Residue Replacements in a Minibinder Against an Archaeal PIN Domain-Containing Protein

Target, a PIN domain-containing protein from Candidatus Bathyarchaeota archaeon: MSLVIDASILVDIFAPREGTRRKLAIELLRLARGKPKYAPNLLLIELAGVISRYDADLARLAIDYARKNMVLLDEATIFFSCLDIALKTGCRAADAYYIAAAELTKSTLISNDRTQVENARRAGIRAYYLVEEHDTVFKRLKSR
Starting binder, a 64-residue minibinder: NKWQEQIREEVKGLSKKELENMLALLEDLLDAHEAENGPASKTTSAGIFLREQIEEVKKRLAAF

Computed backbone of the complex, before any changes:
């Protein structure tokens, strides 16, 4: 099972605001150890923007994690898929990038952004809202 | 420091297995941070954040 993990998951680990989400994000990354993890390059900008408001070194730590532990899809690879998805679904620009990453890599999208998950499902992508659907996600990761 | 009380509260609510998972991730992150930054990792906010969490998790685990 390969995953696309969005910024909301990593923000909870590196700039913790809510203990329940953080616990779930930590368990997700532990169960996904050794499994392919993908994201658009946009992930790095989102981590920088959100986490640097708390602390620039924590933002760099999160970026370093993503670059070391994930395959980040660049603009040349992903742009036309993003455009097609946005045209089909009317989703937010960032959603189109994560959905395109999941489509191109045949991966499951995991996020704590409910709107992103709803848009991914509308686009035909297997997606889970981690804070509410973690039992299903963890069961699938343990069986594979 | 600014995360310490939050970390203590978080750690109190975790099971032994959850603490072991947290410790494993934190130690991996600290190892990577030290490899990237060398001795400077002792004074970065990230290094301090990781070390303080590891200390609190280890204290809690020792009580089991």
């Amino acid at each position: 099972m390969s995953l696309v993990i969005d910024a909301s998951i990593l923000v909870d680990i590196f700039a913790p605001r809510e203990g329940t989400r953080r616990k779930l994000a930590i368990e997700l990354l532990r169960l996904a150890r050794g499994k392919p993890k993908y994201a658009p390059n946009l992930l790095l900008i989102e981590l920088a923007g959100v986490i640097s408001r708390y602390d620039a070194d924590l933002a760099r730590l999160a970026i370093d994690y993503a670059r070391k532990n994930m395959v980040l899809l660049d603009e040349a690879t992903i742009f036309f898929s993003c455009l097609d998805i946005a045209l089909k679904t009317g989703c937010r620009a960032a959603d189109a990038y994560y959905i395109a990453a999941a489509e191109l890599t045949k991966s499951t999208l995991i996020s704590n952004d409910r709107t992103q998950v709803e848009n991914a499902r509308r686009a035909g992508i297997r997606a889970y809202y981690l804070v509410e659907e973690h039992d299903t996600v963890f069961k699938r990761l343990k069986s594979r | 420091n600014k995360w310490q009380e939050q970390i203590r509260e978080e750690v109190k609510g975790l099971s032994k297995k959850e603490l072991e998972n947290m410790l494993a991730l934190l130690e991996d992150l600290l190892d990577a941070h030290e490899a990237e930054n060398g001795p400077a990792s002792k004074t970065t906010s990230a290094g301090i954040f990781l070390r303080e969490q590891i200390e609190e998790v280890k204290k809690r685990l020792a009580a089991f």

Q: Where does the binder sit, and what does it meet there?
A: Helices 1, 2 and 4 of the binder cover a patch on the target that is greasy in the middle and charged around it. The greasy part includes target Ile13, Phe14, Pro16, Ile26, Leu58, Leu61 and Tyr65. Around it lie the positive target residues Arg22, Lys23, Arg30 and Arg33 and the negative Glu27, Asp55 and Asp57. All structures and outcomes here are computed by a structure prediction model; no assay has measured any of them. Each mutant is compared with the baseline, the best design so far, which at first is the starting binder.

1. Q: What happens when M22I and A24E are made together in binder helix 2? Met22 packs against target Ile26, while Ala24 only grazes target Arg30.
A: This mutant is predicted to bind much more weakly, and the baseline stays. The model finds no placement it trusts, so new contacts cannot be read. Ile is stiffer and branched where Met is flexible, which may suit this spot less, but the pair cannot be separated.

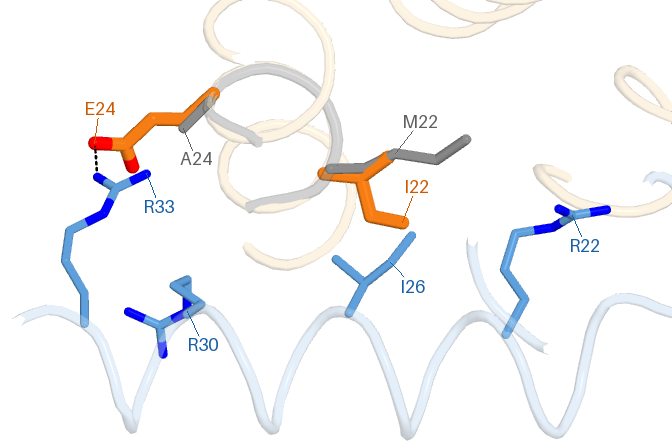
M22I and A24E near target Arg22, Ile26, Arg30 and Arg33, with the old side chains gray, the new ones orange and the target's residues blue. Here and below, any dashes link polar atoms that lie close in one sampled model; a bond that most other predictions lack is treated as absent in the text.

2. Q: What does S45H do in helix 4? Binder Ser45 hydrogen-bonds to target Asp55, and it packs on target Asp57 while its backbone hydrogen-bonds there.
A: The replacement is expected to hurt, and the baseline is kept. His45 keeps all of those contacts, but binder His33 no longer packs on target Leu61. The bulkier ring may disturb its surroundings.

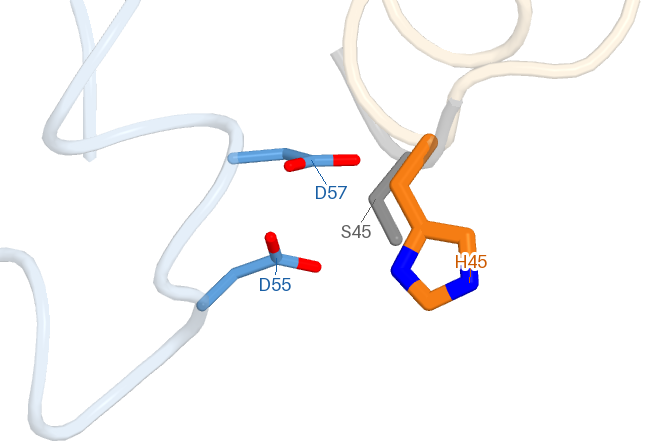
S45H beside target Asp55 and Asp57.

3. Q: How much rests on Leu25, in the middle of helix 2? It packs on target Ile13 and Ile26, and L25A trims it to a methyl group.
A: A great deal, by this prediction: the mutant is modelled as binding far more weakly and is dropped. No reliable pose emerges. The likely reason is lost greasy surface against two target isoleucines.

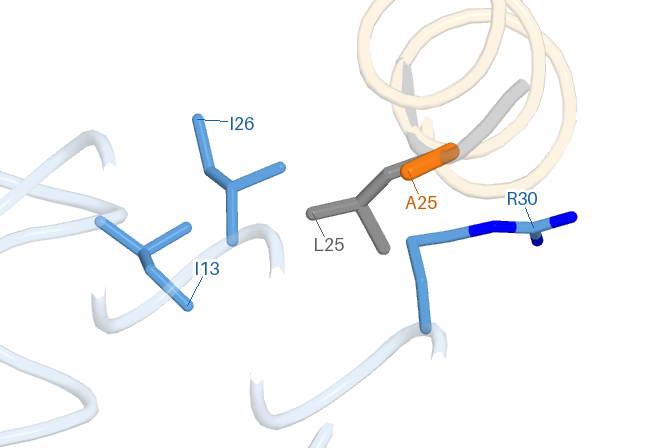
L25A, laid onto the earlier design's pose, near target Ile13, Ile26 and Arg30.

4. Q: Can the side chain at position 21 of helix 2 be one carbon longer? Binder Asn21 packs on target Arg30, and N21Q keeps the same amide group.
A: Predicted binding is weaker, so the baseline does not change. Gln21 still packs on target Arg30, and the contacts do not explain the drop.

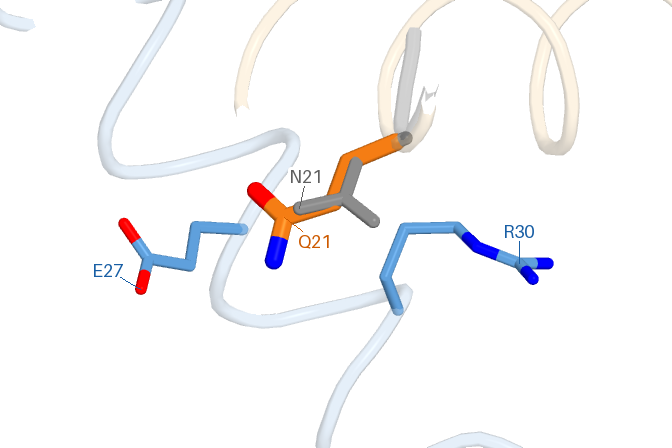
N21Q near target Glu27 and Arg30.

5. Q: What do E10R, M22L and A46V do together? Glu10 in helix 1 forms a salt bridge with target Arg22, Met22 packs on target Ile26, and Ala46 in helix 4 packs on target Asp57 and Leu61.
A: The mutant is predicted to bind much more weakly and is not carried forward. Its pose is too uncertain to read. E10R puts a positive charge where the binder had faced a positive target residue with a negative one, a probable cost, though the other two replacements may share the blame.

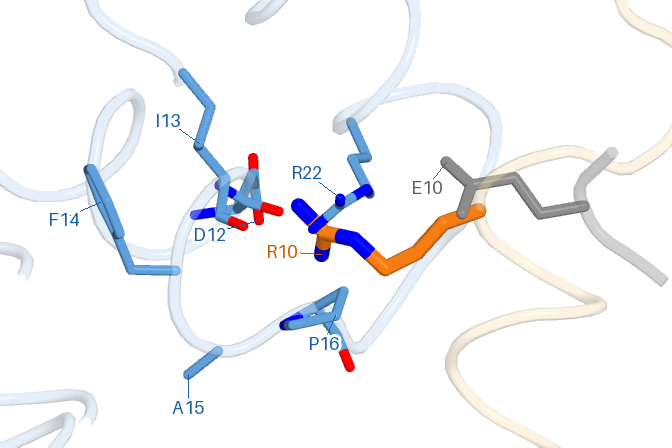
E10R, laid onto the earlier design's pose, near target Asp12, Ile13, Phe14, Ala15, Pro16 and Arg22.

6. Q: What if position 21 carries a negative charge? N21E replaces the neutral Asn that packs on target Arg30.
A: A large loss in predicted binding follows, and the baseline holds. Glu21 packs on target Arg30 but also on target Glu27, a like charge. Repulsion there probably outweighs any attraction to the arginine. Binder Ser45 also trades its packing on target Asp57 for a hydrogen bond.

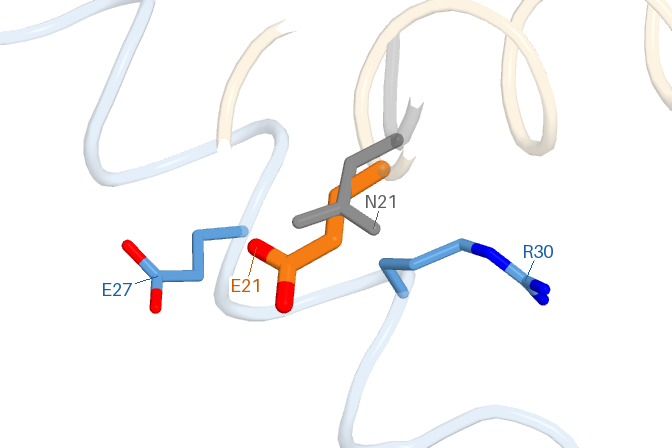
N21E near target Glu27 and Arg30.

7. Q: What is the effect of L14Y, L26I and A46H together? Leu14, in the loop before helix 2, packs on target Lys23; Leu26 in helix 2 barely reaches target Arg22; Ala46 packs on target Asp57 and Leu61.
A: The mutant is expected to bind far more weakly, so it is set aside. Tyr14 still packs on target Lys23, and Ile26 has no lasting contact. His46 hydrogen-bonds to the backbone of target Asp57 and keeps Leu61, yet binder His33 loses Leu61. Binder Lys17 also comes near target Lys142, a like charge that may add to the cost. No single replacement can be blamed.

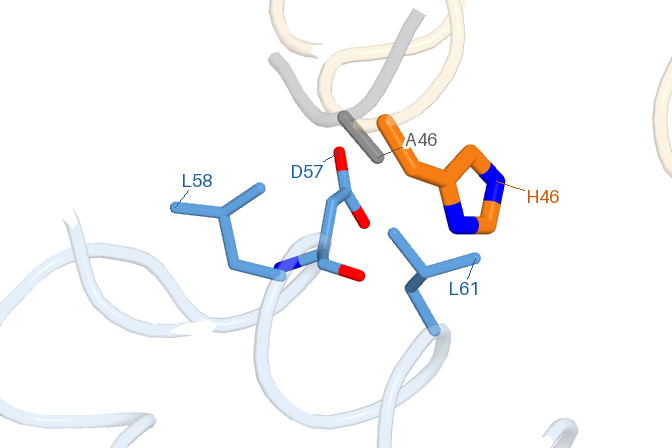
A46H near target Asp57, Leu58 and Leu61.

8. Q: Could an aromatic ring stand in for Glu10? E10Y removes the negative partner of target Arg22.
A: Not according to the model, which predicts much weaker binding; the baseline remains. Tyr10 packs on target Gly19 and hydrogen-bonds to the backbone of target Lys23, but binder Gln6 loses its hydrogen bond to the backbone of target Pro16. Losing the salt bridge is the likeliest cost, as a neutral ring cannot replace it.

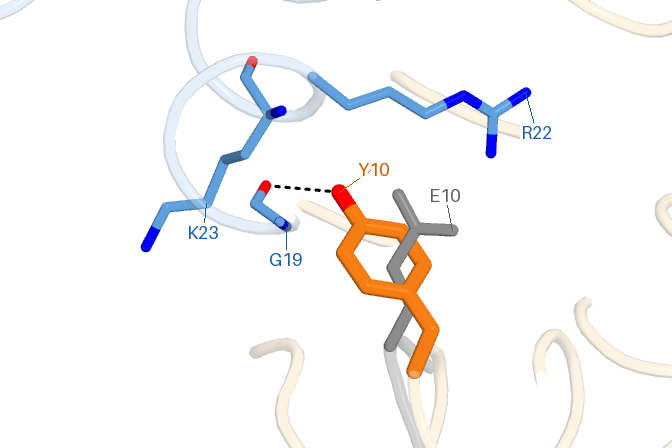
E10Y near target Gly19, Arg22 and Lys23.

9. Q: What happens when helix 2 takes N21L and L29R at once? Asn21 packs on target Arg30, and Leu29 packs on target Phe14 and Tyr65.
A: Predicted binding falls steeply, and the mutant is discarded. The model offers no dependable pose. A charged Arg29 beside greasy, aromatic target residues is a plausible cause, but N21L is not tested separately.

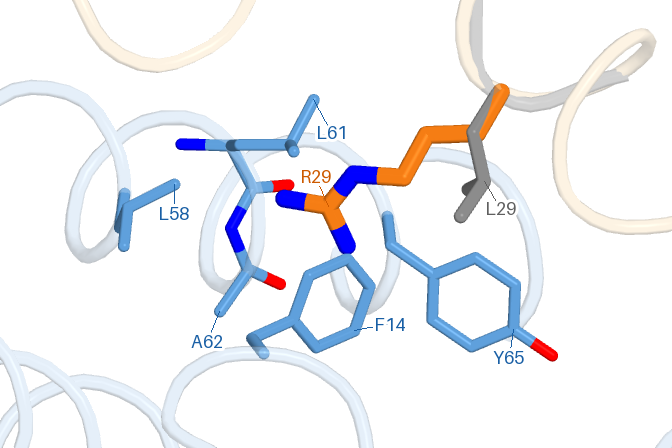
L29R, laid onto the earlier design's pose, near target Phe14, Leu58, Leu61, Ala62 and Tyr65.

10. Q: What do E18P, L25Q and A32P do together in helix 2? Glu18 packs on and forms a salt bridge with target Lys23, Leu25 packs on target Ile13 and Ile26, and Ala32 just brushes target Lys68.
A: The mutant is predicted to bind much more weakly, leaving the baseline in place. Its contacts cannot be read with confidence. Proline tends to break helices, and Gln is polar where the target is greasy; either could contribute.

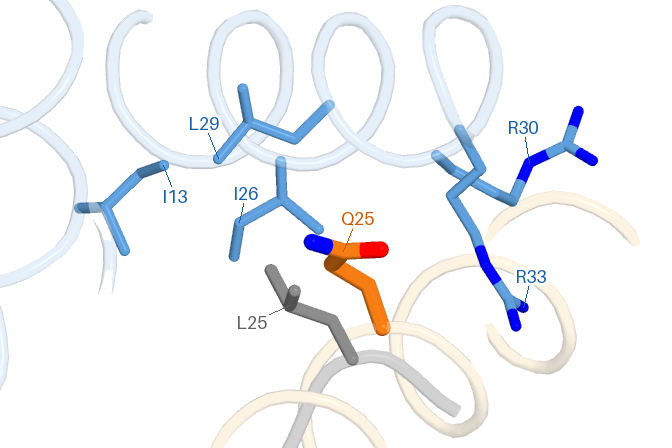
L25Q near target Ile13, Ile26, Leu29, Arg30 and Arg33.

11. Q: What does Q6M change in helix 1? Gln6 hydrogen-bonds to the backbone of target Pro16.
A: This replacement is expected to help, and the mutant becomes the new baseline. Met6 packs on target Pro16 and Arg17, and binder Trp3 now also packs on target Asp55. A flexible, greasy side chain probably covers the proline better than a polar one.

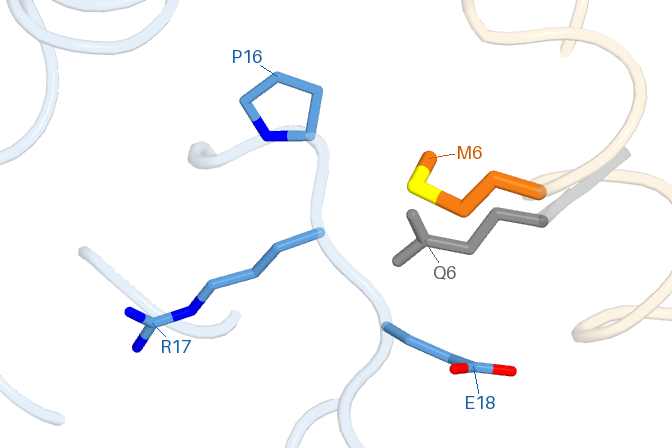
Q6M near target Pro16, Arg17 and Glu18.

12. Q: What do T44R and F49Y bring to the Met6 design? Thr44, in the loop before helix 4, barely meets target Asp57; Phe49 in helix 4 packs on target Pro16 and Leu58.
A: The pair is predicted to bind more tightly and is carried forward as the baseline. Arg44 packs on target Asp57 and forms a salt bridge with it, despite lying near the like-charged target Arg60. Tyr49 keeps its packing. Binder Asn21 and His33 gain hydrogen bonds to target Glu27 and Asp57, while Lys2 loses its salt bridge with target Asp55. The new opposite-charge pair is a likely contributor, though the two replacements are not separated.

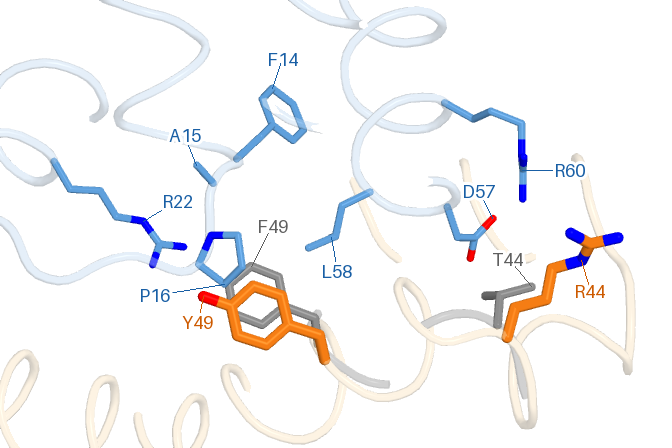
F49Y and T44R near target Phe14, Ala15, Pro16, Arg22, Asp57, Leu58 and Arg60.

13. Q: Can Glu10 and Leu25 both give way, through E10A and L25M? Glu10 pairs with target Arg22, and Leu25 packs on target Ile13 and Ile26.
A: The mutant is predicted to bind more weakly, and the baseline stands. Ala10 only grazes target Gly19 and Arg22; Met25 packs on target Ile26 and Leu29 but leaves Ile13. Binder Trp3 and Tyr49 also lose target Pro16. The missing salt bridge may matter, but so may L25M.

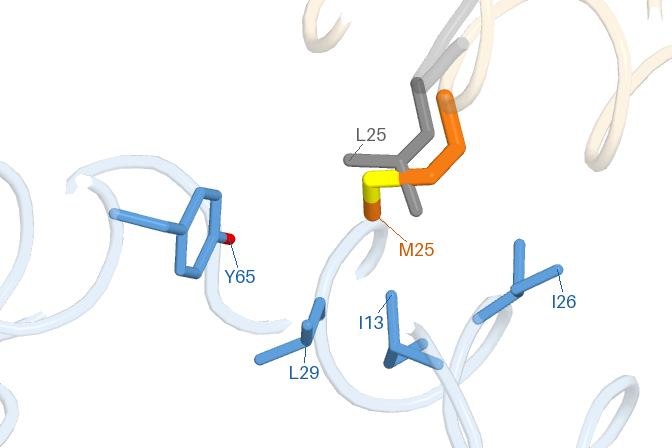
L25M near target Ile13, Ile26, Leu29 and Tyr65.

14. Q: Does position 49 need its ring? Tyr49 packs on target Pro16 and Leu58, and Y49L keeps it greasy but not aromatic.
A: Weaker binding is predicted, so Tyr49 stays. Leu49 merely skims target Asp55, and binder Trp3 loses its packing there. The smaller side chain probably covers too little of the target.

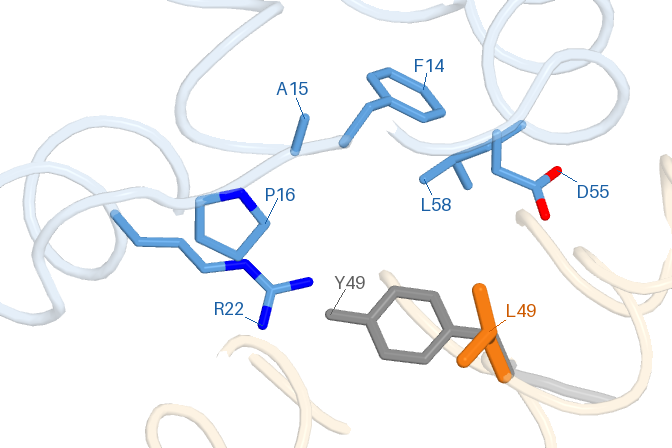
Y49L near target Phe14, Ala15, Pro16, Arg22, Asp55 and Leu58.

15. Q: Would a ring do better at position 29 of helix 2? Leu29 packs on target Phe14 and Tyr65, and L29Y enlarges it.
A: The replacement is expected to hurt, and the baseline is retained. Tyr29 reaches target Ile13 as well as Phe14 and Tyr65, but binder Leu25 loses Ile13. The larger side chain may crowd its neighbor.

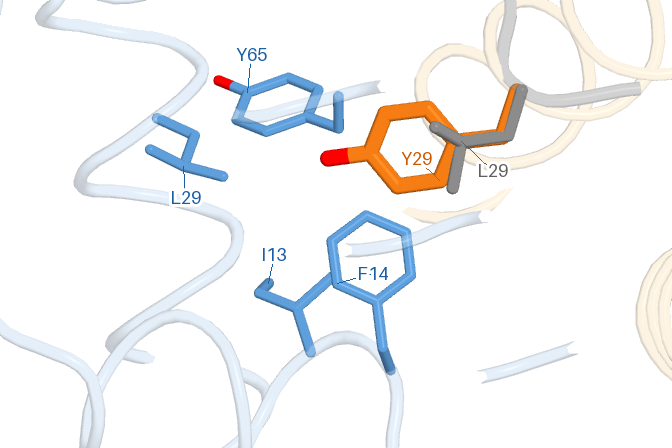
L29Y near target Ile13, Phe14, Leu29 and Tyr65.

16. Q: What do two tyrosines do, with L14Y and M22Y together? Leu14 packs on target Lys23, and Met22 on target Ile26.
A: Predicted binding is about the same, and the baseline is not replaced. Tyr14 keeps target Lys23, while Tyr22 hardly meets Ile26. The whole pose shifts: binder Trp3 gives up target Pro16 and Asp55 for Phe14. Gains and losses may roughly cancel.

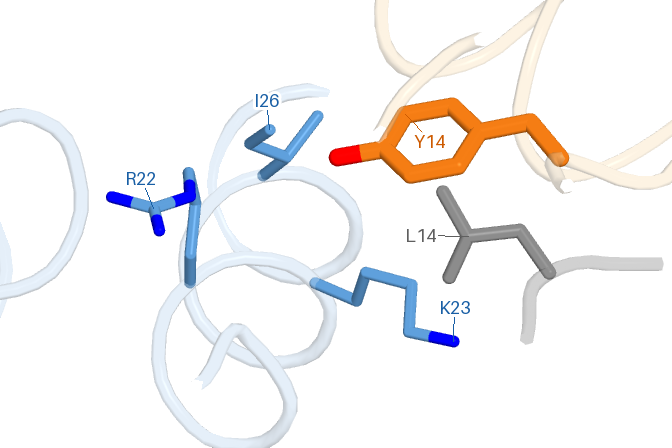
L14Y near target Arg22, Lys23 and Ile26.

17. Q: What do L14Y, D28E and E36K do together? Leu14 packs on target Lys23, Asp28 in helix 2 holds no lasting contact in the baseline, and Glu36, near the end of that helix, barely meets target Asp64.
A: The mutant is predicted to bind more tightly and becomes the baseline. Tyr14 packs on target Lys23, Glu28 forms a salt bridge with target Arg33, and Lys36 packs on and pairs with target Asp64. Binder Gln53 loses its hydrogen bond to target Arg22. Better-matched charges probably help, though the three replacements share the credit.

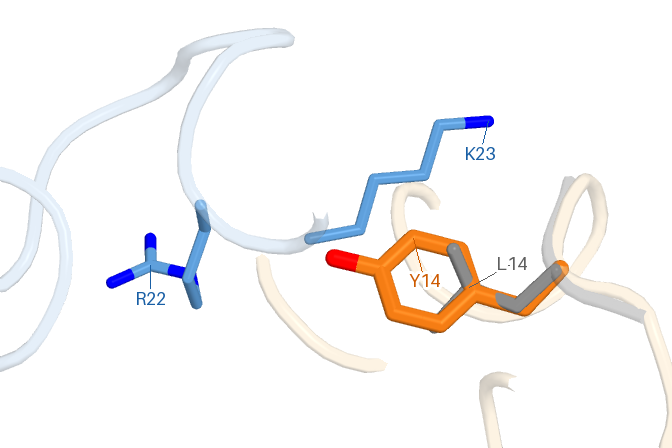
L14Y near target Arg22 and Lys23.

This last mutant is the best design overall, carrying Q6M, L14Y, D28E, E36K, T44R and F49Y, and it is predicted to bind far more tightly than the starting binder.
Final binder: NKWQEMIREEVKGYSKKELENMLALLEELLDAHEAKNGPASKTRSAGIYLREQIEEVKKRLAAF

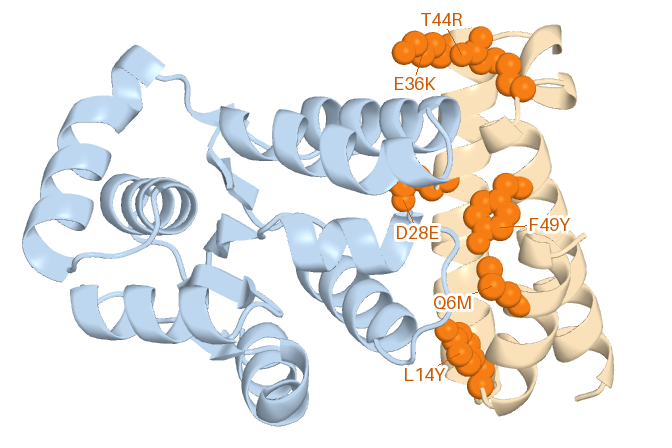
The whole final complex, with the target pale blue, the binder pale orange and the side chains that differ from the start as orange spheres.

Q: What does this target want from a binder?
A: The predictions favor a greasy core with matched charges around it. Leu25 and Leu29 of the binder cover target Ile13, Ile26, Phe14 and Tyr65; shrinking Leu25 or enlarging Leu29 is expected to hurt. Position 6 favors greasy Met over polar Gln beside target Pro16, and position 49 favors an aromatic ring over Leu, though Phe and Tyr are never compared alone.

Around the core, a negative residue at 10 suits target Arg22: Tyr alone is predicted to be much worse, and Arg and Ala appear only in weaker combinations. Arg44, Glu28 and Lys36 each face an opposite charge, but their separate worth is untested. Asn21 is best left alone, above all not made negative beside target Glu27, and Ser45 is favored over His.

Some positions stay uncertain. Tyr14 appears in worse, equal and better combinations, so its own effect is unknown. Met22 has no proven substitute: Ile and Leu occur only in much weaker mutants, and Tyr in one that breaks even. The predictions advise against like charges facing each other, lost greasy cover and, more tentatively, prolines within helix 2.